# Side-chain changes in a minibinder against SsrA-binding protein

The target was SsrA-binding protein from Symbiobacterium thermophilum, the partner of tmRNA in rescuing stalled bacterial ribosomes. The site spanned several strands and their neighbouring loops and helices, where nonpolar side chains lay among lysines.

Target sequence: MARAKAEIQPVAENRKARHDYFVEETYEAGIVLVGSEVKSCRAGRVNLRDAYAQIKDGEIFLLNCHISPFEQANRFNHEPLRPRKLLMHKSEIHRLYGKVREKGFTLVPLRLYFNQKGKVKVELALAKGKRAYDKRDDIAAREAKREMARALRGRYDD

Starting binder, 80 residues: EFYIPQGATREEIEAAADRIGRALDEGLDRSFGDDDAEDLRMLPDLLREEGLLSDPRYRRVYDQVQRALDRYEERRARRQ

Predicted structure:
């Protein structure tokens, strides 16, 4: 009997992150979920809009990832916004820790999906915010304009 | 041997812990790869979240898994 082919199945995409950030690198991470969360992922009831990852004590956690409760009758439901441990090699976590200390970098999830083995995976981005970059350019332009105005005033004080 | 279903029930976690504990007693972690290590990384958190660490059986498996993951990371680092 032929083995059934498992396909990658999308769960959620973070459209805001793709709009707000320049993505430098991406990583695939596993994620520790409870049963009710897996069921909600299968139903696509995940919101990544405000989600980000942080590294604490050599471990990496996905924060502000909203996974809706699965059917109200199940008293073993999860807290929708609980922190969730991501599963990555220690060397990758260490490298990311060094990178996120660089100015302007953050860790944001781009999408969640079921892989071919039926496990939920997170596509995690090392990303740099477009808005922070734009503000720095605006500040530099305003500083240059102010310096020019001061120079013109000094010219006339002779 | 090292497979753990994502979102495993308490019973599935207990069964996985027993199976993994025996596999680690036999030294089977010496040949596992990245997928096996990822599944093993789940087990300590699952045991803690289910309140199983008060049971000496599962505390022993918890310690075994942590040591196996340390050995795996050392082997990975030597390849680099």

The binder met this site through an N-terminal loop and its second and third helices. Each trial was made on the best design so far and compared with it. All structures and outcomes here were computed, not measured.

## Helix 2 and the outlying helix 1

Introduced into the binder, D45Y gave an improved predicted affinity. On helix 2, Asp45 had formed a salt bridge with the target's Lys85. Tyr45 gave up that charge pair but still lay against Lys85, and it also reached the target's Val32 and Phe61, while binder Arg48 gained a salt bridge to target Glu59. The added nonpolar contact and the new pairing probably outweighed the loss. D45Y was carried forward.

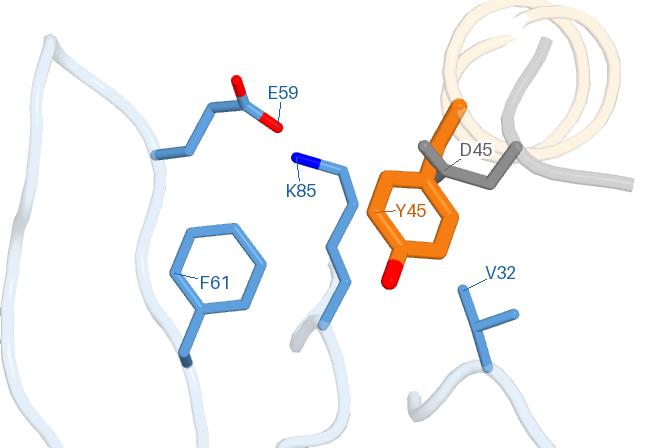
D45Y beside target Val32, Glu59, Phe61 and Lys85, with the old side chain gray, the new one orange and target residues blue. These views use one predicted model apiece and draw its polar contacts as dashes; only those that persist from model to model count as bonds in the text.

Predicted binding under M42V was impaired, so Met42 stayed. At this helix 2 position, both side chains touched the target's Val32 and Leu87, but in the variant binder Tyr45 lost contact with target Phe61. Valine is short, branched and less comfortable in a helix, and it may have filled the space less well.

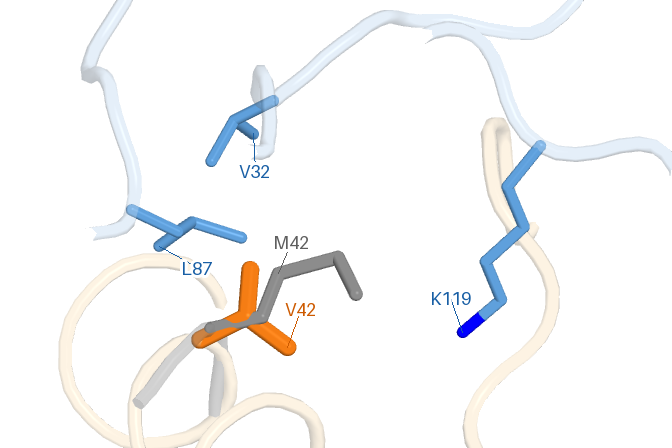
M42V with target Val32, Leu87 and Lys119.

The E14K mutant was expected to bind about as well as the best design so far, and was not kept. Position 14, on helix 1, made no steady target contact as either residue, which probably explained why reversing its charge mattered so little.

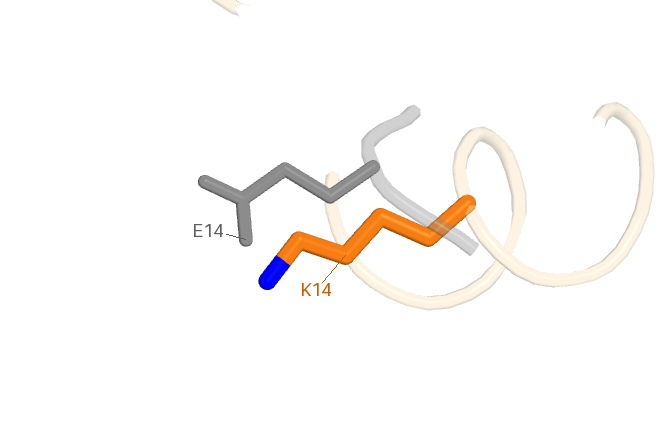
E14K, with no target residue near enough to draw.

With Y45F applied, modelled binding was maintained. Phe45 still rested against the target's Val32 and Lys85, though no longer against Phe61. This suggested that the ring mattered more than the hydroxyl, and that the Phe61 contact was dispensable. Tyr45 was retained.

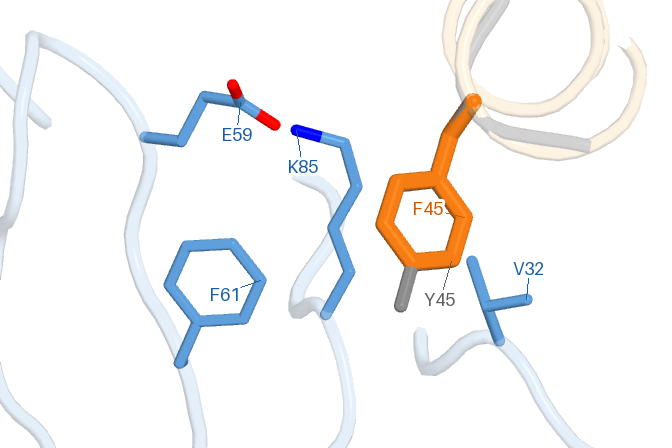
Y45F among target Val32, Glu59, Phe61 and Lys85.

## The N-terminal loop at position 7

G7F appeared strongly detrimental to predicted binding. The binder's Gly7 had made a backbone-to-backbone hydrogen bond with target Leu33. Phe7 lost it and lay against the target's Val34, Gly35 and Val38 instead, while binder Tyr45 slipped away from target Phe61. Glycine allows close approaches and backbone angles that other residues resist, and the hydrogen bond may have depended on that freedom.

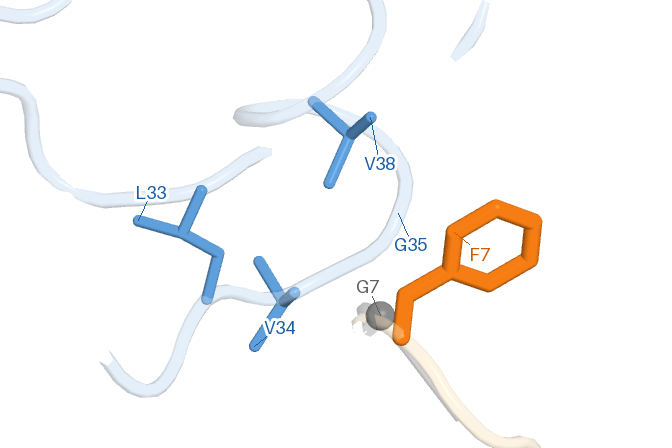
G7F next to target Leu33, Val34, Gly35 and Val38.

Introduced at the same position, G7Y gave a severely compromised computed affinity. Tyr7 traded the Leu33 bond for the same contacts as phenylalanine. Elsewhere, binder Gln6 picked up a backbone bond to target Leu33 and binder Leu46 met target Val32, but binder Ile4 lost its backbone hydrogen bond to target Lys119. The new contacts apparently could not pay for disturbing the loop. Neither aromatic replacement was kept.

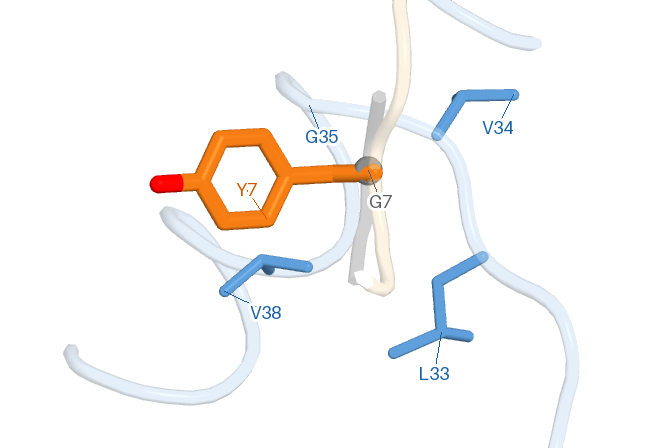
G7Y alongside target Leu33, Val34, Gly35 and Val38.

## The charged face of helix 2

Predicted binding under D34N/D35L/E38L/R41V was greatly impaired, and the set was dropped. Binder Asp35 and Glu38 had formed salt bridges with target Lys117 and Lys121, respectively. Binder Asp34 had touched target His89, and binder Arg41 had hydrogen-bonded to that histidine and the target's Met88 backbone. The variant could not be placed reliably on the target, so its contacts were unknown. Stripping charges from this face was a plausible cause, but no single change could be blamed.

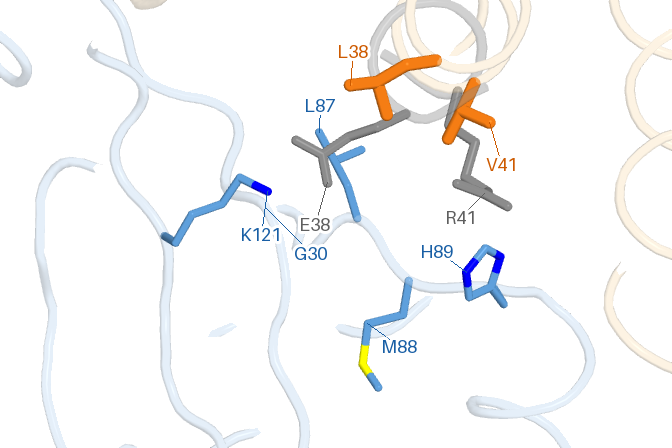
R41V and E38L, laid onto the earlier design's pose, with target Gly30, Leu87, Met88, His89 and Lys121.

## Loop position 6 and helix 1

The Q6M mutant was expected to bind less avidly than the best design so far. The binder's Gln6 had hydrogen-bonded to the backbone of target Ile31 and Val120 while nestling among Leu33, Val38, Lys119 and Val120. Met6 kept most of that packing but lost Leu33 and the hydrogen bonds. Methionine has a similar length but no amide, so it probably left those backbone groups unsatisfied. Gln6 stayed.

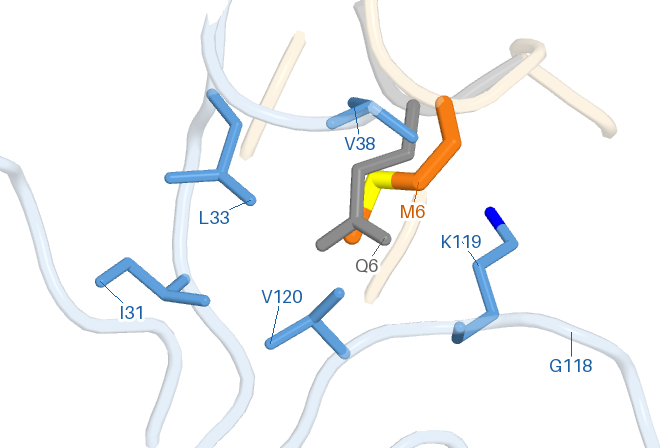
Q6M with target Ile31, Leu33, Val38, Lys119 and Val120.

With E11D applied, modelled binding was essentially unchanged. Neither acid at this helix 1 position steadily touched the target. Binder Tyr45 lost its contact with target Phe61, again at no evident cost. The change was not adopted.

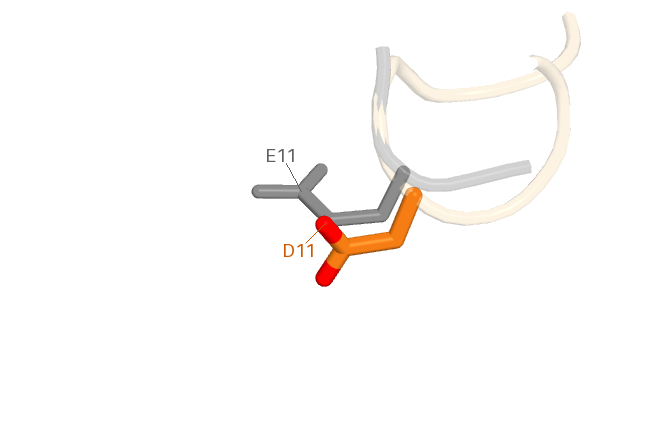
E11D, with no target residue within drawing distance.

E14I appeared inconsequential for predicted binding and was set aside. Ile14 stayed clear of the target, as glutamate and lysine had. Acidic, basic and nonpolar residues thus fared alike, as one would expect outside an interface.

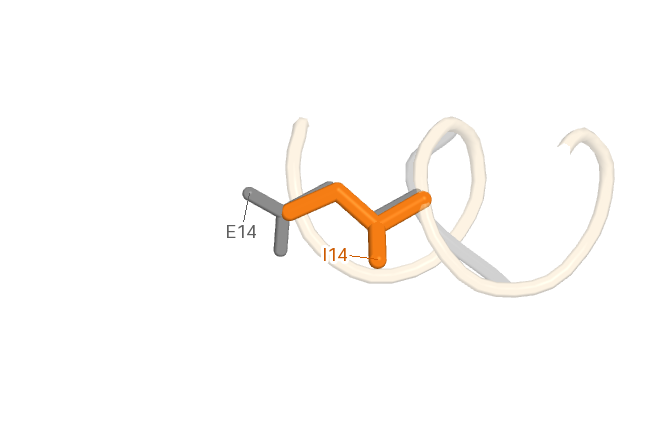
E14I, with no target residue close enough to show.

## The middle of helix 2 and the end of helix 3

Introduced into helix 2, M42Q left the computed affinity about the same. Gln42 kept the contacts with target Val32 and Leu87, although binder Ile4 lost its backbone bond to target Lys119. Taken with the valine result, this suggested that reach and flexibility counted for more here than hydrophobicity. Met42 remained.

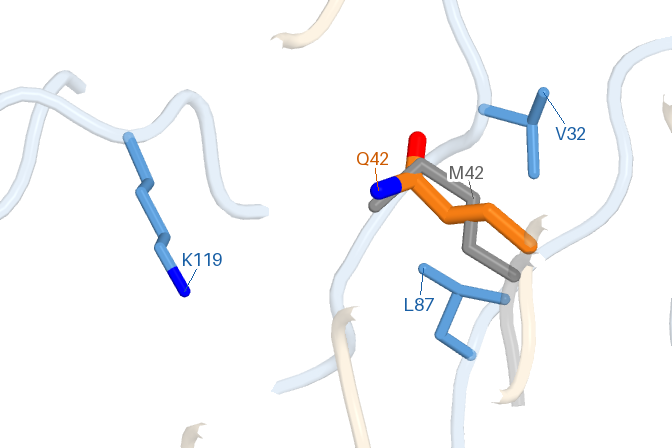
M42Q near target Val32, Leu87 and Lys119.

Binding under R76N was predicted to be impaired. From helix 3, Arg76 had lain against the target's His89 and hydrogen-bonded to its Ser91, whereas Asn76 only grazed His89. Asparagine can also donate hydrogen bonds, but it was probably too short to span the gap. Arg76 was retained.

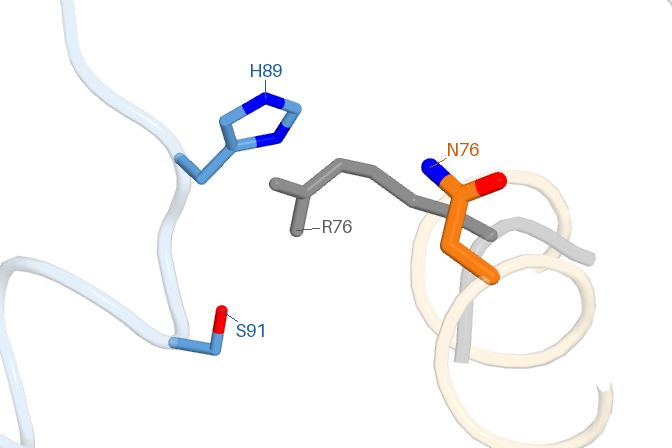
R76N facing target His89 and Ser91.

## Across the loops and helices 2 and 3

The Q6Y/F32M/P44A/A77L mutant was expected to bind more avidly, and it became the best design so far. Tyr6 kept a hydrogen bond to the target's Val120 backbone and stayed against Val38, Lys119 and Val120, but lost Ile31 and Leu33. On helix 3, Leu77 touched target Ser91, where alanine had made no steady contact. Binder positions 32, in a loop, and 44, in helix 2, had no steady target contact before or after, although replacing a proline may have steadied that helix.

Elsewhere, binder Glu73 gained hydrogen bonds to the side chain and backbone of target Ser91, and binder Asp35 paired with target Lys121. Binder Ile4 lost its bond to target Lys119, and binder Tyr45 left target Phe61. This trial alone could not assign credit to any one change.

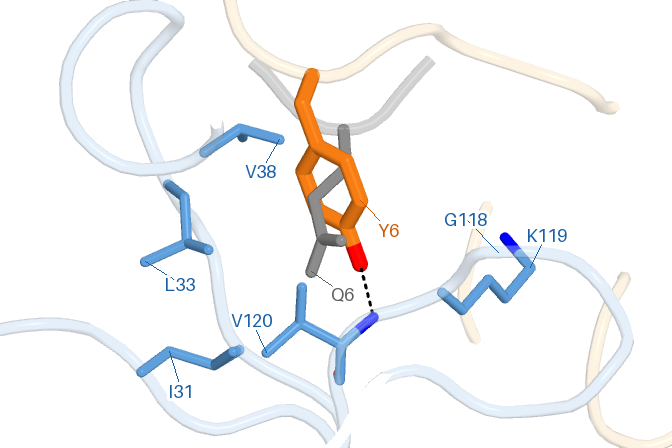
Q6Y among target Ile31, Leu33, Val38, Lys119 and Val120.

With R41E/Y45H/R48K/E73Q applied, modelled binding was reduced, and the set was discarded. Glu41 touched target Leu87 but lacked the arginine's hydrogen bonds to target Met88 and His89. His45 still met target Val32 and Lys85, and Lys48 still paired with target Glu59. Gln73 touched His89 and bonded to the side chain of target Ser91, but no longer to its backbone.

Other contacts shifted too: binder Gly7 lost its bond to target Leu33, and binder Asp35 lost its salt bridge to target Lys117 while gaining a hydrogen bond to target Asn115. Losing Arg41 was a reasonable suspect, but its effect was not isolated.

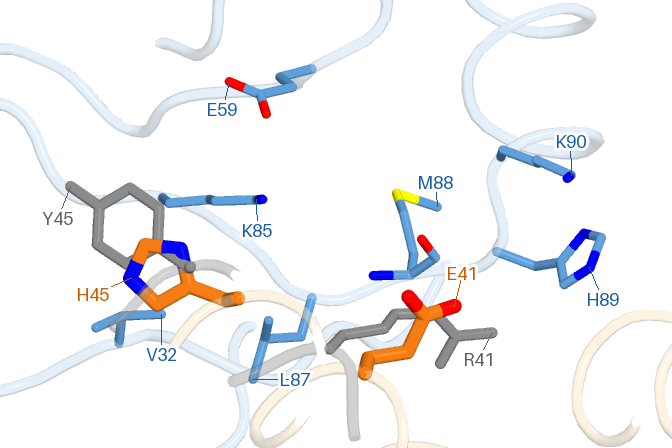
R41E and Y45H with target Val32, Glu59, Lys85, Leu87, Met88, His89 and Lys90.

E73Q on its own appeared detrimental to predicted binding. This time Gln73 lay against target Lys90 and Ser91 and kept the bond to the serine's backbone, but lost the one to its side chain. Binder Arg76 also lost its bond to Ser91. A carboxylate may have organised this polar cluster better than an amide, particularly beside a lysine. Glu73 stayed.

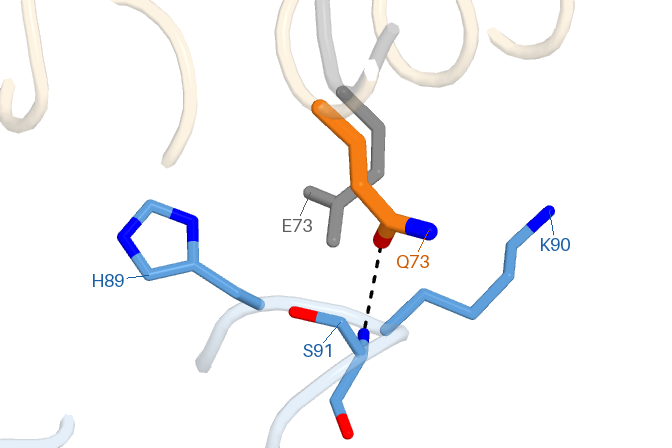
E73Q beside target His89, Lys90 and Ser91.

Introduced into the loop, the reversion Y6Q gave an improved predicted affinity and was carried forward. Gln6 recovered its hydrogen bond to the target's Ile31 backbone and its contact with Leu33. Binder Ile4 bonded to target Lys119 again and binder Glu73 touched target Lys90, though binder Asp35 lost its pairing with target Lys121. The amide seemed to suit this spot better than a phenol, which implied that the earlier gain had come from somewhere within F32M/P44A/A77L, in spite of Q6Y.

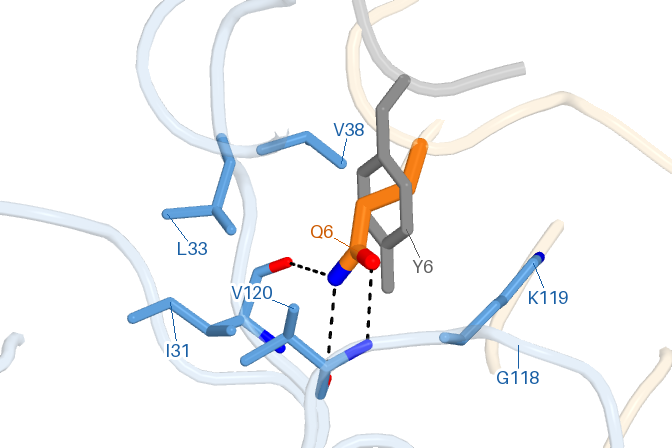
Y6Q with target Ile31, Leu33, Val38, Lys119 and Val120.

## The start of helix 2 and the N-terminal loop

Predicted binding under E38Q was preserved. Gln38 still lay against target Leu87, replaced the salt bridge to target Lys121 with a hydrogen bond, and added bonds to the backbone of target Gly30 and Leu87. These plausibly offset the lost charge pair. Glu38 was retained.

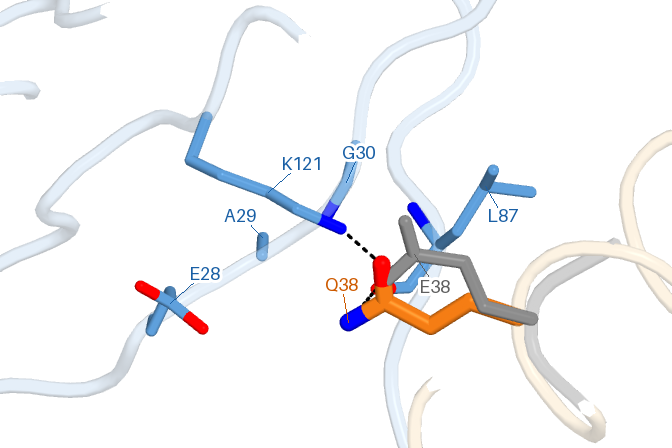
E38Q near target Glu28, Ala29, Gly30, Leu87 and Lys121.

The D34G mutant was expected to bind much as the best design so far did, and was not kept. Asp34 had leaned on target His89, whereas Gly34 made no steady contact, so that interaction probably contributed little.

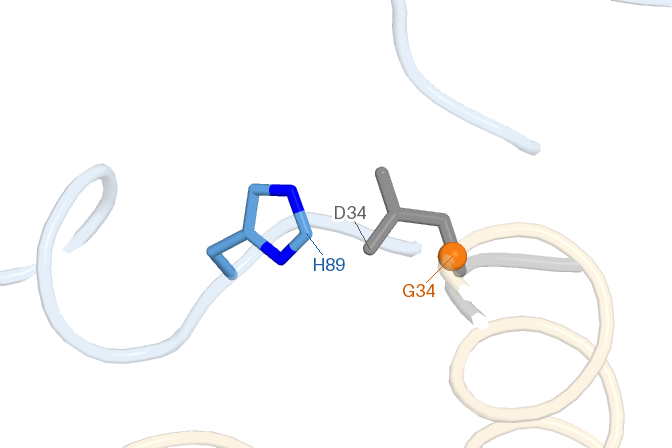
D34G beside target His89.

With G7Q applied, computed binding was reduced. Like the aromatic replacements, Gln7 touched target Val34, Gly35 and Val38 but lost the backbone bond to Leu33. Binder Gln6 also lost contact with target Val38. Even a flexible, polar side chain seemed to interfere with the loop's close approach, so Gly7 stayed.

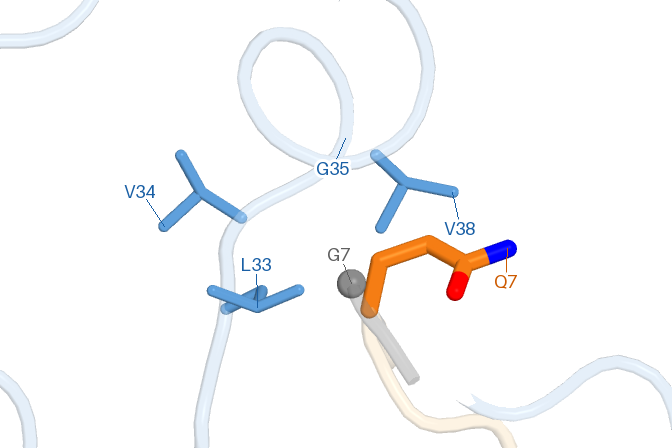
G7Q with target Leu33, Val34, Gly35 and Val38.

## The interface as a whole

The best design overall carried F32M/P44A/D45Y/A77L and was predicted to bind far better than the starting binder.

Final sequence: EFYIPQGATREEIEAAADRIGRALDEGLDRSMGDDDAEDLRMLAYLLREEGLLSDPRYRRVYDQVQRALDRYEERRLRRQ

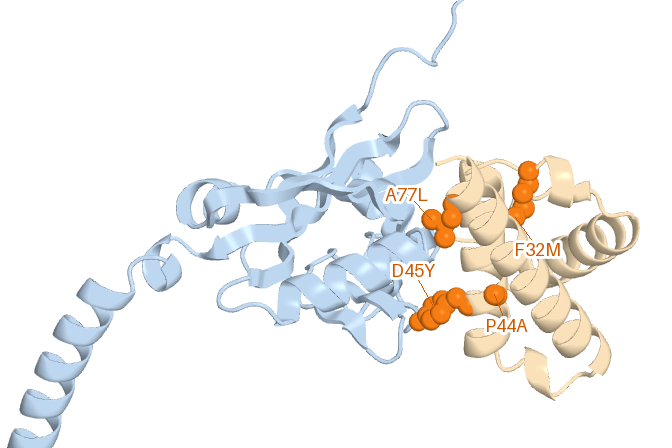
The final complex, with the target pale blue, the binder pale orange and side chains that differ from the start as orange spheres.

In the binder's N-terminal loop, the predictions favored hydrogen bonds to the target's backbone: Gln6 reaching Ile31 and Val120, and Gly7 pairing with Leu33. Methionine and tyrosine at position 6 did worse, as did every side chain tried at position 7, especially the aromatic ones.

On helix 2, they favored an aromatic ring at position 45 against target Val32 and Lys85, and a long, unbranched residue rather than valine at 42. Binder Asp35, Glu38 and Asp39 faced target Lys117, Lys121 and Lys119, binder Arg41 held target Met88 and His89, and binder Arg48 paired with target Glu59. Glutamine served equally well at 38 and the side chain at 34 was dispensable, but making this face largely uncharged and more hydrophobic in one step was strongly disfavored.

On helix 3, they favored glutamate over glutamine at 73 and arginine over asparagine at 76, both directed at target Ser91. Binder Met32, Ala44 and Leu77 were supported only as a group, and none held a steady target contact in the final model, so the contacts did not explain their benefit. Changes at helix 1 positions 11 and 14 made little difference. Overall, the predictions favored extra nonpolar contact near target Val32, with the loop's backbone bonds and the surrounding polar contacts left intact.